Binder design against a bacterial TerB family tellurite resistance protein

Target sequence: MKKSNKSIAGYHLLMLLSSVDGEFSPEEGLKFQEFLADEFPFKIDLDDELDIIATLHPEDWKNHFEFHAQCFYDDSTEDERKSFLEFAKSLIKADEAVTDKEHDYYTMLKKMWKMN

Starting binder sequence: QVSLERARRIARRGERNPAAMAAGLFSLARDAGMDRDAVRRRYRRASRRKELTPQEFVAEVLGIPGLARLLQ

Modelled complex:
């Protein structure tokens, strides 16, 4: 897998969290775009990253998530990781329901980043 | 100002990952200078129509009549 910086890694993590249950609400989409505009002001070609995410087989999602979670950790501060976790929590709660898969991936992220 | 090739690429994602399609679609609409509230309204309407192909969904959200046919 291609090593990614904090911004690209964060994008992968959020997209996987958003798509793990196979549904994507309009509210999640809008909140996600607002977060990227405010917290990660950058010029990147996201089409390549979105193509990668769109072609992932379900059995590869865990390894893909863990890879980018580590990339984010390696390129971020503790405060940035805290801010990211707060946003990720708000994203998965946007529909007032958190699936078992969303909960599992969010918990995995907290464990990898040693944040209980 | 909508690139046909970019729109086609976005629609293709929707075959396996509607979230990846939607993210690309909002990015495309912003880059094209479309009104954010109008795009949001069309997205919500299109989301209620489960019969739409990815190409039809993209055309509905961008508000471009006839685009779905060009994305085939």
């Amino acid at each position: 897998m291609k090593k990614s910086n904090k911004s690209i890694a964060g994008y992968h993590l959020l997209m996987l969290l958003s798509s793990v249950d196979g549904e994507f609400s309009p509210e999640e989409g809008l909140k996600f775009q607002e977060f990227l505009a405010d917290e990660f002001p950058f010029k990147i070609d996201l089409d390549d990253e979105l193509d990668i995410i769109a072609t992932l087989h379900p059995e590869d999602w865990k390894n893909h998530f863990e890879f980018h979670a580590q990339c984010f950790y390696d390129d971020s501060t503790e405060d940035e990781r805290k801010s990211f976790l707060e946003f990720a929590k708000s994203l998965i709660k946007a529909d007032e329901a958190v699936t078992d898969k969303e909960h599992d991936y969010y918990t995995m992220l907290k464990k990898m980043w040693k944040m209980n | 100002q909508v690139s046909l090739e970019r729109a086609r690429r976005i629609a293709r994602r929707g075959e396996r990952n509607p979230a990846a399609m939607a993210a690309g679609l909002f990015s495309l609409a912003r880059d094209a200078g479309m009104d954010r509230d109008a795009v949001r309204r069309r997205y919500r309407r299109a989301s209620r129509r489960k019969e739409l192909t990815p190409q039809e969904f993209v055309a509905e959200v961008l508000g471009i009549p006839g685009l779905a046919r060009l994305l085939q």

Every structure and outcome described here is a model's prediction, not an experimental result.

Mutant 1. Think of R to W at positions 13 and 16, N to Y at position 17 and G to T at position 24 as a large downgrade to predicted binding. In the parent sequence, R13 on helix 1 forms salt bridges with target D47 and D51, while R16 and N17 rest on target T55 and A54. The mutant has no reliable pose, so no single change can be blamed.

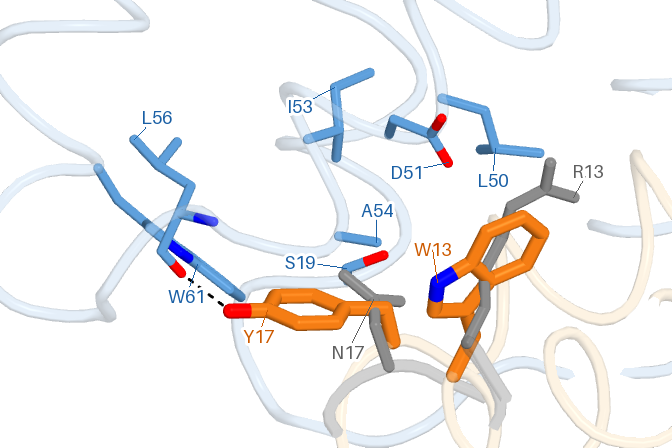
R to W at position 13 and N to Y at position 17 near target L50, D51 and A54, with old side chains gray, new ones orange and target residues blue. Each close-up shows one of several predicted models, with close polar atoms joined by dashes; the text counts only contacts that most of the models share.

Mutant 2. Swap in R to V at position 13 and F to Y at position 26, and the binder ends up weaker in the prediction. Valine cannot form the arginine's salt bridges, and tyrosine adds a hydroxyl where helix 2 meets target G29 and Q33. Either could matter, but the placement is too uncertain to tell.

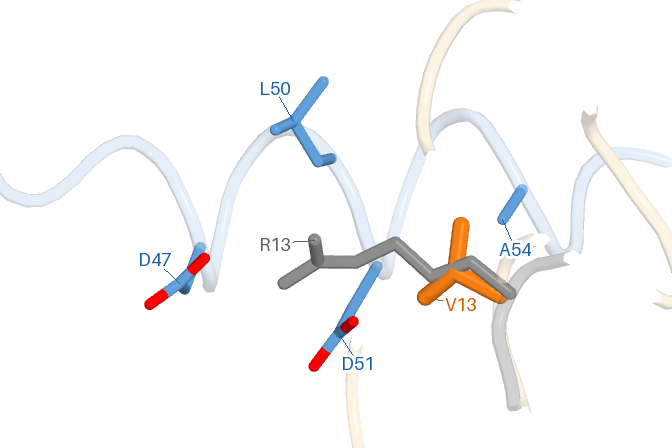
R to V at position 13, overlaid on the parent's pose, with target D47, L50, D51 and A54.

Mutant 3. With R to E at position 6, R to Q at position 13, A to I at position 23 and S to A at position 47, the binder is predicted to bind much less readily. No dependable pose emerges. Both arginines pair with target D47 in the parent, so removing them and adding an acid plausibly causes repulsion. Isoleucine also adds bulk where A23 meets target M15 and L50.

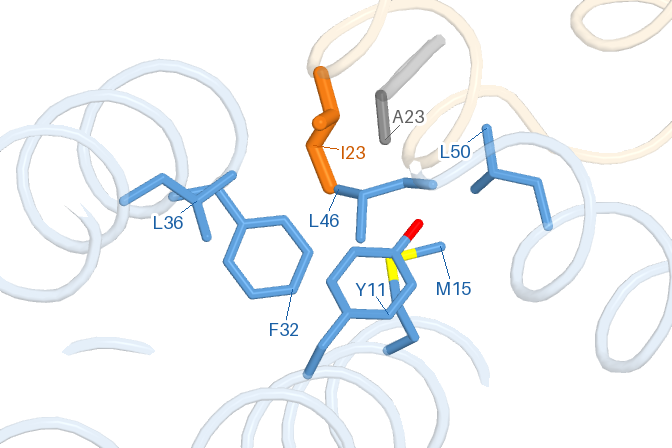
A to I at position 23, with target M15, F32 and L50.

Mutant 4. Think of R to K at position 16 as a downgrade to predicted binding. The parent's R16 lies against target T55, and the mutant cannot be placed with confidence. Charge is preserved, so arginine's reach or hydrogen-bonding head may matter, though that contact alone does not explain the loss.

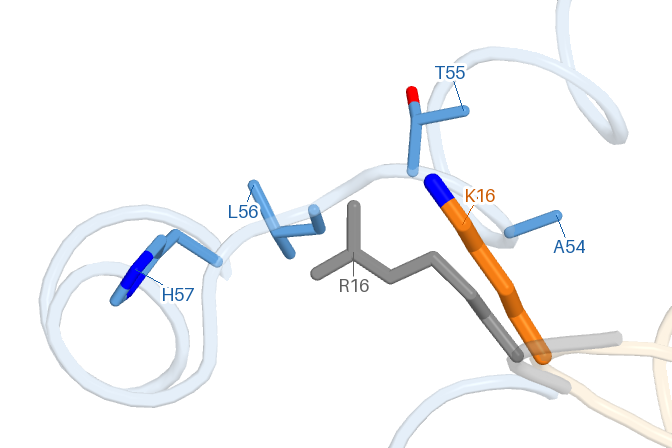
R to K at position 16, with target T55 and H57.

Mutant 5. Swap in R to Y at position 16 and R to A at position 44, and modelled binding weakens. Y16 leaves target T55 and only grazes A54. On helix 3, A44 loses the salt bridge to target E27 and most of the contact with P26. A new backbone hydrogen bond between binder F26 and target Q33 apparently does not compensate.

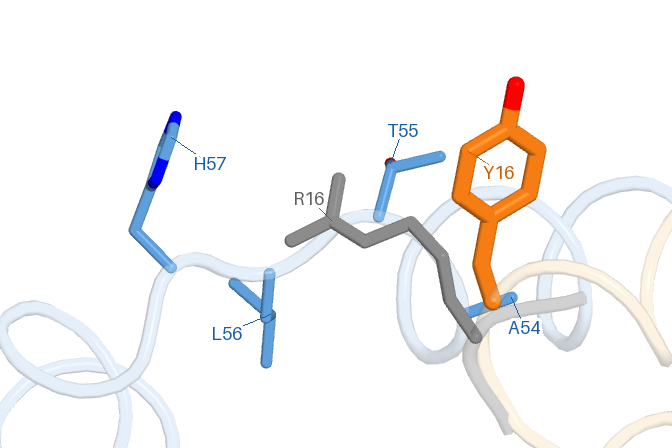
R to Y at position 16, with target A54 and T55.

Mutant 6. With F to L at position 26, the binder is predicted to bind more readily. Leucine keeps the ring's contacts with target G29 and Q33, and binder A23 now reaches target F32. Glycine leaves the target's helix backbone exposed, and a smaller nonpolar side chain may let helix 2 settle against it more snugly. This mutant becomes the parent sequence.

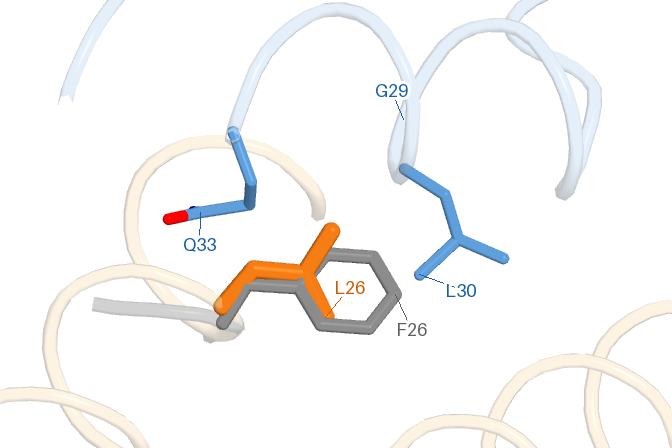
F to L at position 26, with target G29, L30 and Q33.

Mutant 7. Think of R to W at position 13, A to M at position 23, M to F at position 34 and R to V at position 40 as an upgrade to predicted binding. W13 gives up the salt bridges but covers target D47, L50, D51 and A54 and hydrogen-bonds to D51. M23 adds target F24 to the alanine's contacts with M15, F32 and L50. V40 still touches target L30, and F34 makes no lasting contact. Better nonpolar burial may outweigh the contacts that binder R9 and R16 lose, but credit cannot be divided. All four changes enter the parent sequence, including the tryptophan also present in mutant 1.

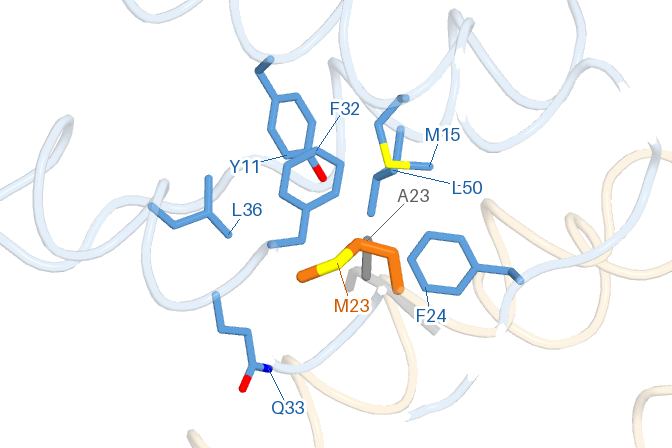
A to M at position 23, with target M15, F24, F32 and L50.

Mutant 8. Swap in R to K at position 9, A to I at position 20, M to F at position 23 and S to K at position 27, and the binder ends up far weaker in the model. K9 loses the salt bridge to target D48, and F23 trades target F24 for G29. I20 adds target S19 and I53, and K27 pairs with target D47, but binder W13, N17 and Y43 all lose contacts. The bulkier side chains may crowd the interface.

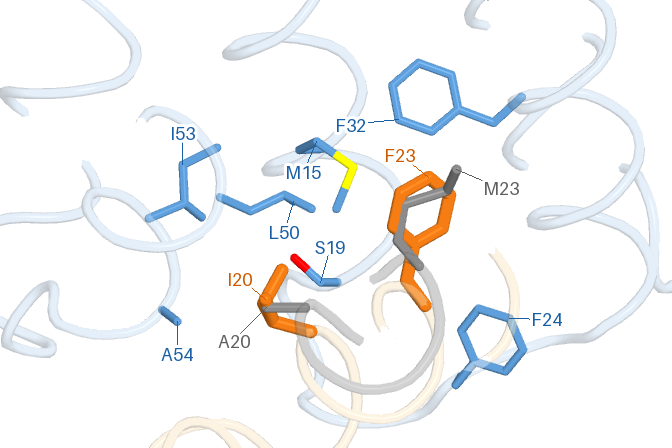
M to F at position 23 and A to I at position 20, with target M15, F24, I53 and A54.

Mutant 9. With R to Y at position 9, W to I at position 13, A to L at position 22 and G to V at position 24, predicted binding falls sharply. I13 retains only target L50 and A54. Y9 takes over contacts with target D47 and D51 but loses the D48 salt bridge. L22 stays on target F24 and V24 meets L50, while binder A20 and M23 lose target A54 and L50, respectively. Enlarging the small residues may displace helix 2.

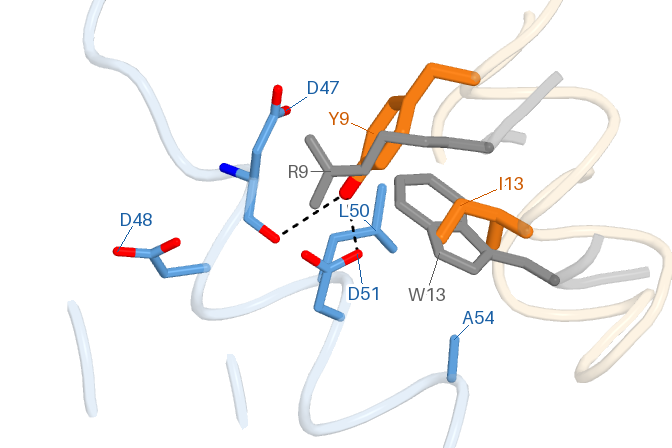
W to I at position 13 and R to Y at position 9, with target D47, D48, L50 and D51.

Mutant 10. Think of R to A at position 9, N to I at position 17, A to K at position 19 and R to K at position 44 as a major downgrade to computed binding. K19 gains a salt bridge to target D21 and hydrogen bonds to the backbone of S18 and E23, while I17 and K44 keep their predecessors' contacts. However, A9 cannot reach target D48, and binder A20 leaves target A54. Those losses, or the cost of burying lysine, may outweigh the gains.

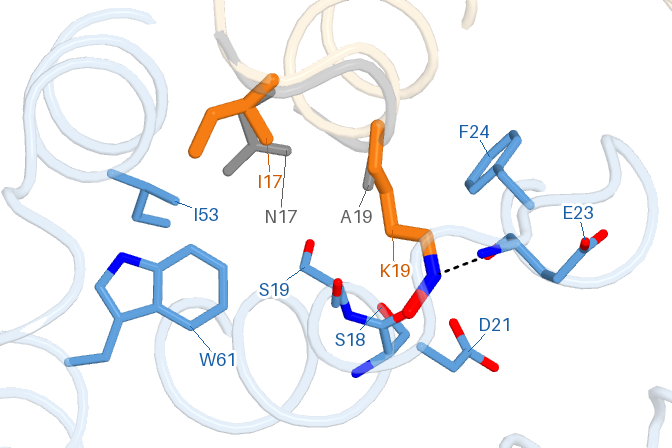
A to K at position 19 and N to I at position 17, with target S18, S19, D21 and E23.

Mutant 11. Swap in R to A at position 36, and the binder is expected to bind much like the parent sequence. Its contact with target L30 disappears, as does the hydrogen bond from binder Y43 to the target's F24 backbone, while V40 picks up target P26. Neither lost contact seems essential. The parent keeps R36.

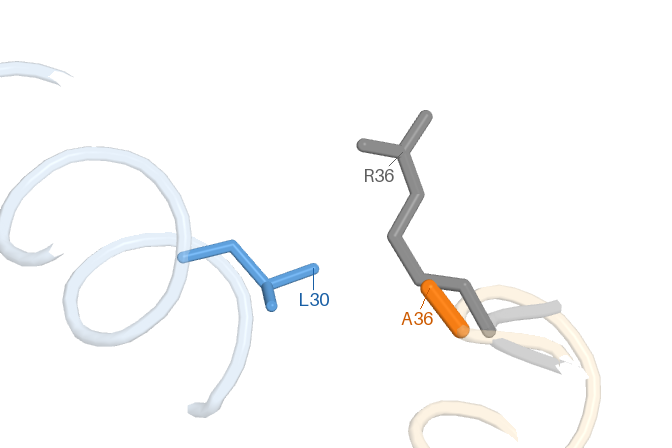
R to A at position 36, with target L30.

Mutant 12. With R to N at position 6, R to K at position 9, A to N at position 19 and R to H at position 30, the binder is predicted to bind far less readily. The first two changes alter the partners of target D47 and D48, and N19 puts a polar group where alanine meets target S19 and F24. R30 only skims target Q33 in the parent. Without a trustworthy pose, the cause stays open.

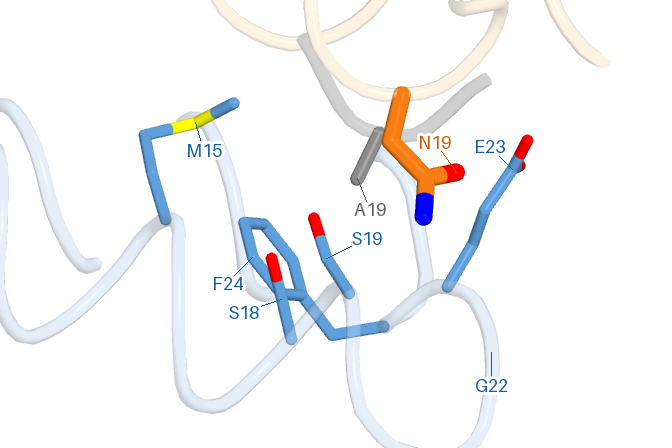
A to N at position 19, with target S18, S19 and F24.

Mutant 13. Think of R to A at position 9, M to D at position 23, L to M at position 26 and R to M at position 36 as a steep downgrade to predicted binding. D23 hydrogen-bonds to target Y11 and Q33 but loses F24 and L50, and a charge beside target M15 and F32 is probably costly to bury. A9, M26 and M36 no longer hold target D48, G29 and L30, respectively.

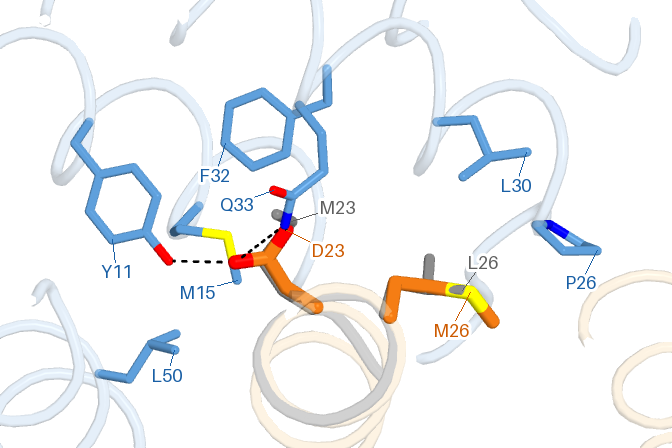
M to D at position 23 and L to M at position 26, with target Y11, M15, F32 and Q33.

Mutant 14. Swap in R to D at position 16 and R to T at position 30, and the modelled binder ends up weaker. In this parent, R16 hydrogen-bonds to target H57, whereas the short D16 makes no stable contact. T30 brushes target Q33 just as arginine does, making position 16 the likelier cause, in line with mutant 4.

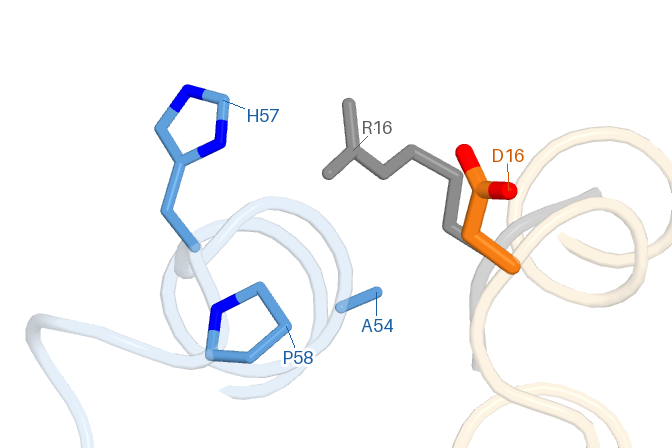
R to D at position 16, with target A54 and H57.

Mutant 15. With A to V at position 22, L to S at position 26, R to Q at position 30 and D to W at position 31, predicted binding drops a long way. Serine scarcely reaches target G29, and W31 touches target K43 but cannot form the aspartate's salt bridge. V22 and Q30 leave their contacts much as before. The losses at positions 26 and 31 probably dominate, despite a new salt bridge from binder R9 to target D47.

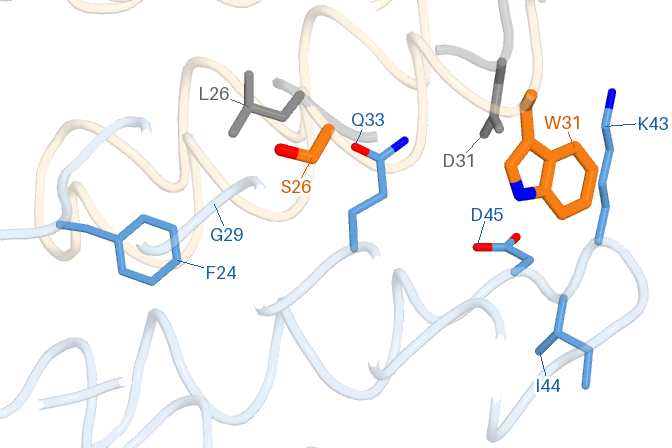
L to S at position 26 and D to W at position 31, with target G29, Q33 and K43.

Mutant 16. Think of M to P at position 23 and L to F at position 26 as a large downgrade to expected binding. The model finds no convincing pose. Proline removes methionine's reach into the target's nonpolar patch and probably distorts helix 2, while phenylalanine undoes the change from mutant 6.

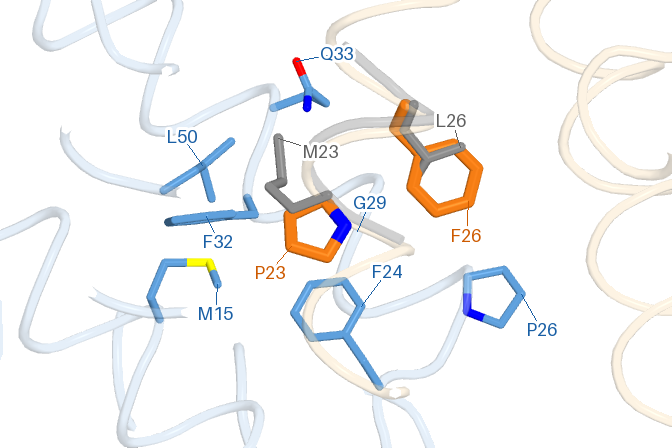
M to P at position 23 and L to F at position 26, with target M15, F24, G29 and F32.

Mutant 17. Swap in L to H at position 26, and the binder ends up much weaker in the prediction. It adopts a different pose, with H26 against target F42 instead of G29. As this is the only change, a polar ring seems poorly suited to the leucine's site.

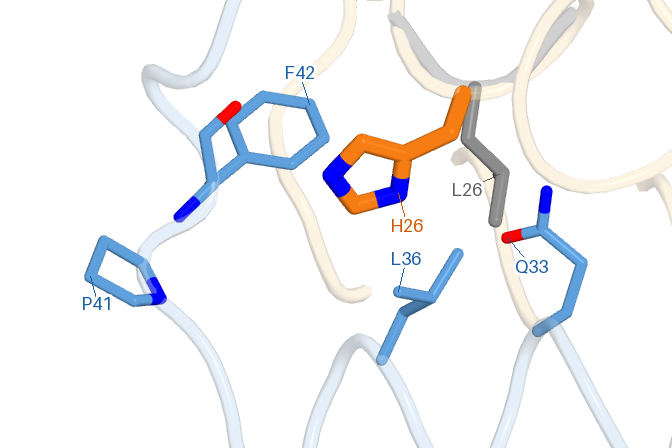
L to H at position 26, with the parent overlaid on the new pose, near target P41 and F42.

Mutant 18. With P to H at position 18 and S to Q at position 27, the binder is predicted to bind more readily. Serine hardly meets target Q33, whereas the longer Q27 lies against target L36. Position 18 remains peripheral, shifting from target G22 to F24. Binder R9 regains target D47 and V40 adds target P26, although M23 loses target L50. The added reach may help, but neither change is tested alone. Both join the parent sequence.

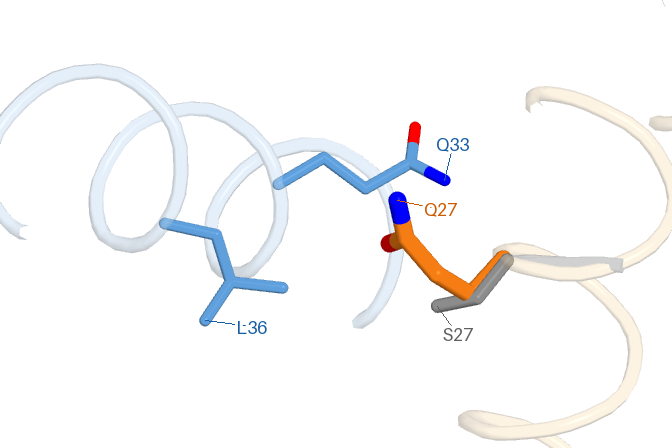
S to Q at position 27, with target Q33 and L36.

Mutant 19. Think of M to L at position 23 as a downgrade to predicted binding. Leucine keeps target M15, F24 and F32 and adds Y11, while binder V40 loses target P26. The local contacts do not explain the decline, though methionine's flexible, unbranched chain may fit better.

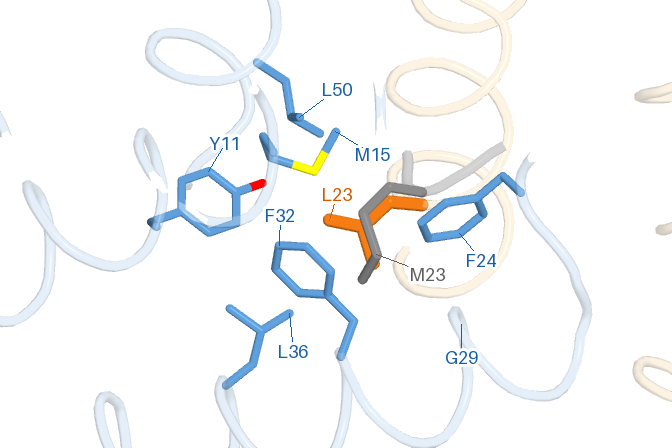
M to L at position 23, with target Y11, M15, F24 and F32.

The best design is mutant 18, which combines the changes of mutants 6, 7 and 18. It has a confidently modelled interface and is predicted to bind far better than the starting binder.

Final binder sequence: QVSLERARRIARWGERNHAAMAMGLLQLARDAGFDRDAVVRRYRRASRRKELTPQEFVAEVLGIPGLARLLQ

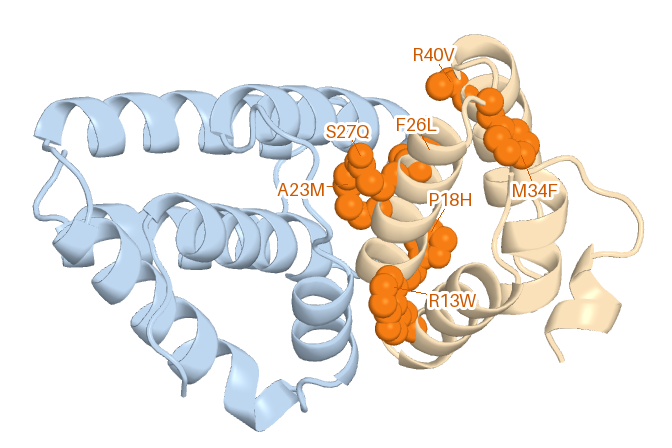
The final complex, with the target pale blue, the binder pale orange and side chains that differ from the start as orange spheres.

The predictions favor a nonpolar center on the binder's helix 2. The clearest preferences are methionine over leucine at position 23, against target M15, F24 and F32, and leucine over phenylalanine or histidine at position 26, against target G29. Alanines at positions 19, 20 and 22 sit close to target S19, A54 and F24. Larger residues there appear only in weaker predicted binders, though always alongside other changes.

On helix 1, the predictions favor arginines at positions 6 and 9 for target D47 and D48, a broad tryptophan at position 13 over L50, D51 and A54, and arginine rather than lysine at position 16, near T55 and H57. Elsewhere, the best design places Q27 on target L36, D31 by target K43, V40 and Y43 on target P26, and R44 opposite target E27. R36 appears dispensable.

The predictions argue against charge or proline at position 23, polar residues at position 26, and stripping away the arginines at positions 6, 9, 16 and 44, although much of this evidence comes from combined changes. Extra hydrogen bonds or salt bridges are not enough to improve predicted binding when the close fit of helix 2 is disturbed.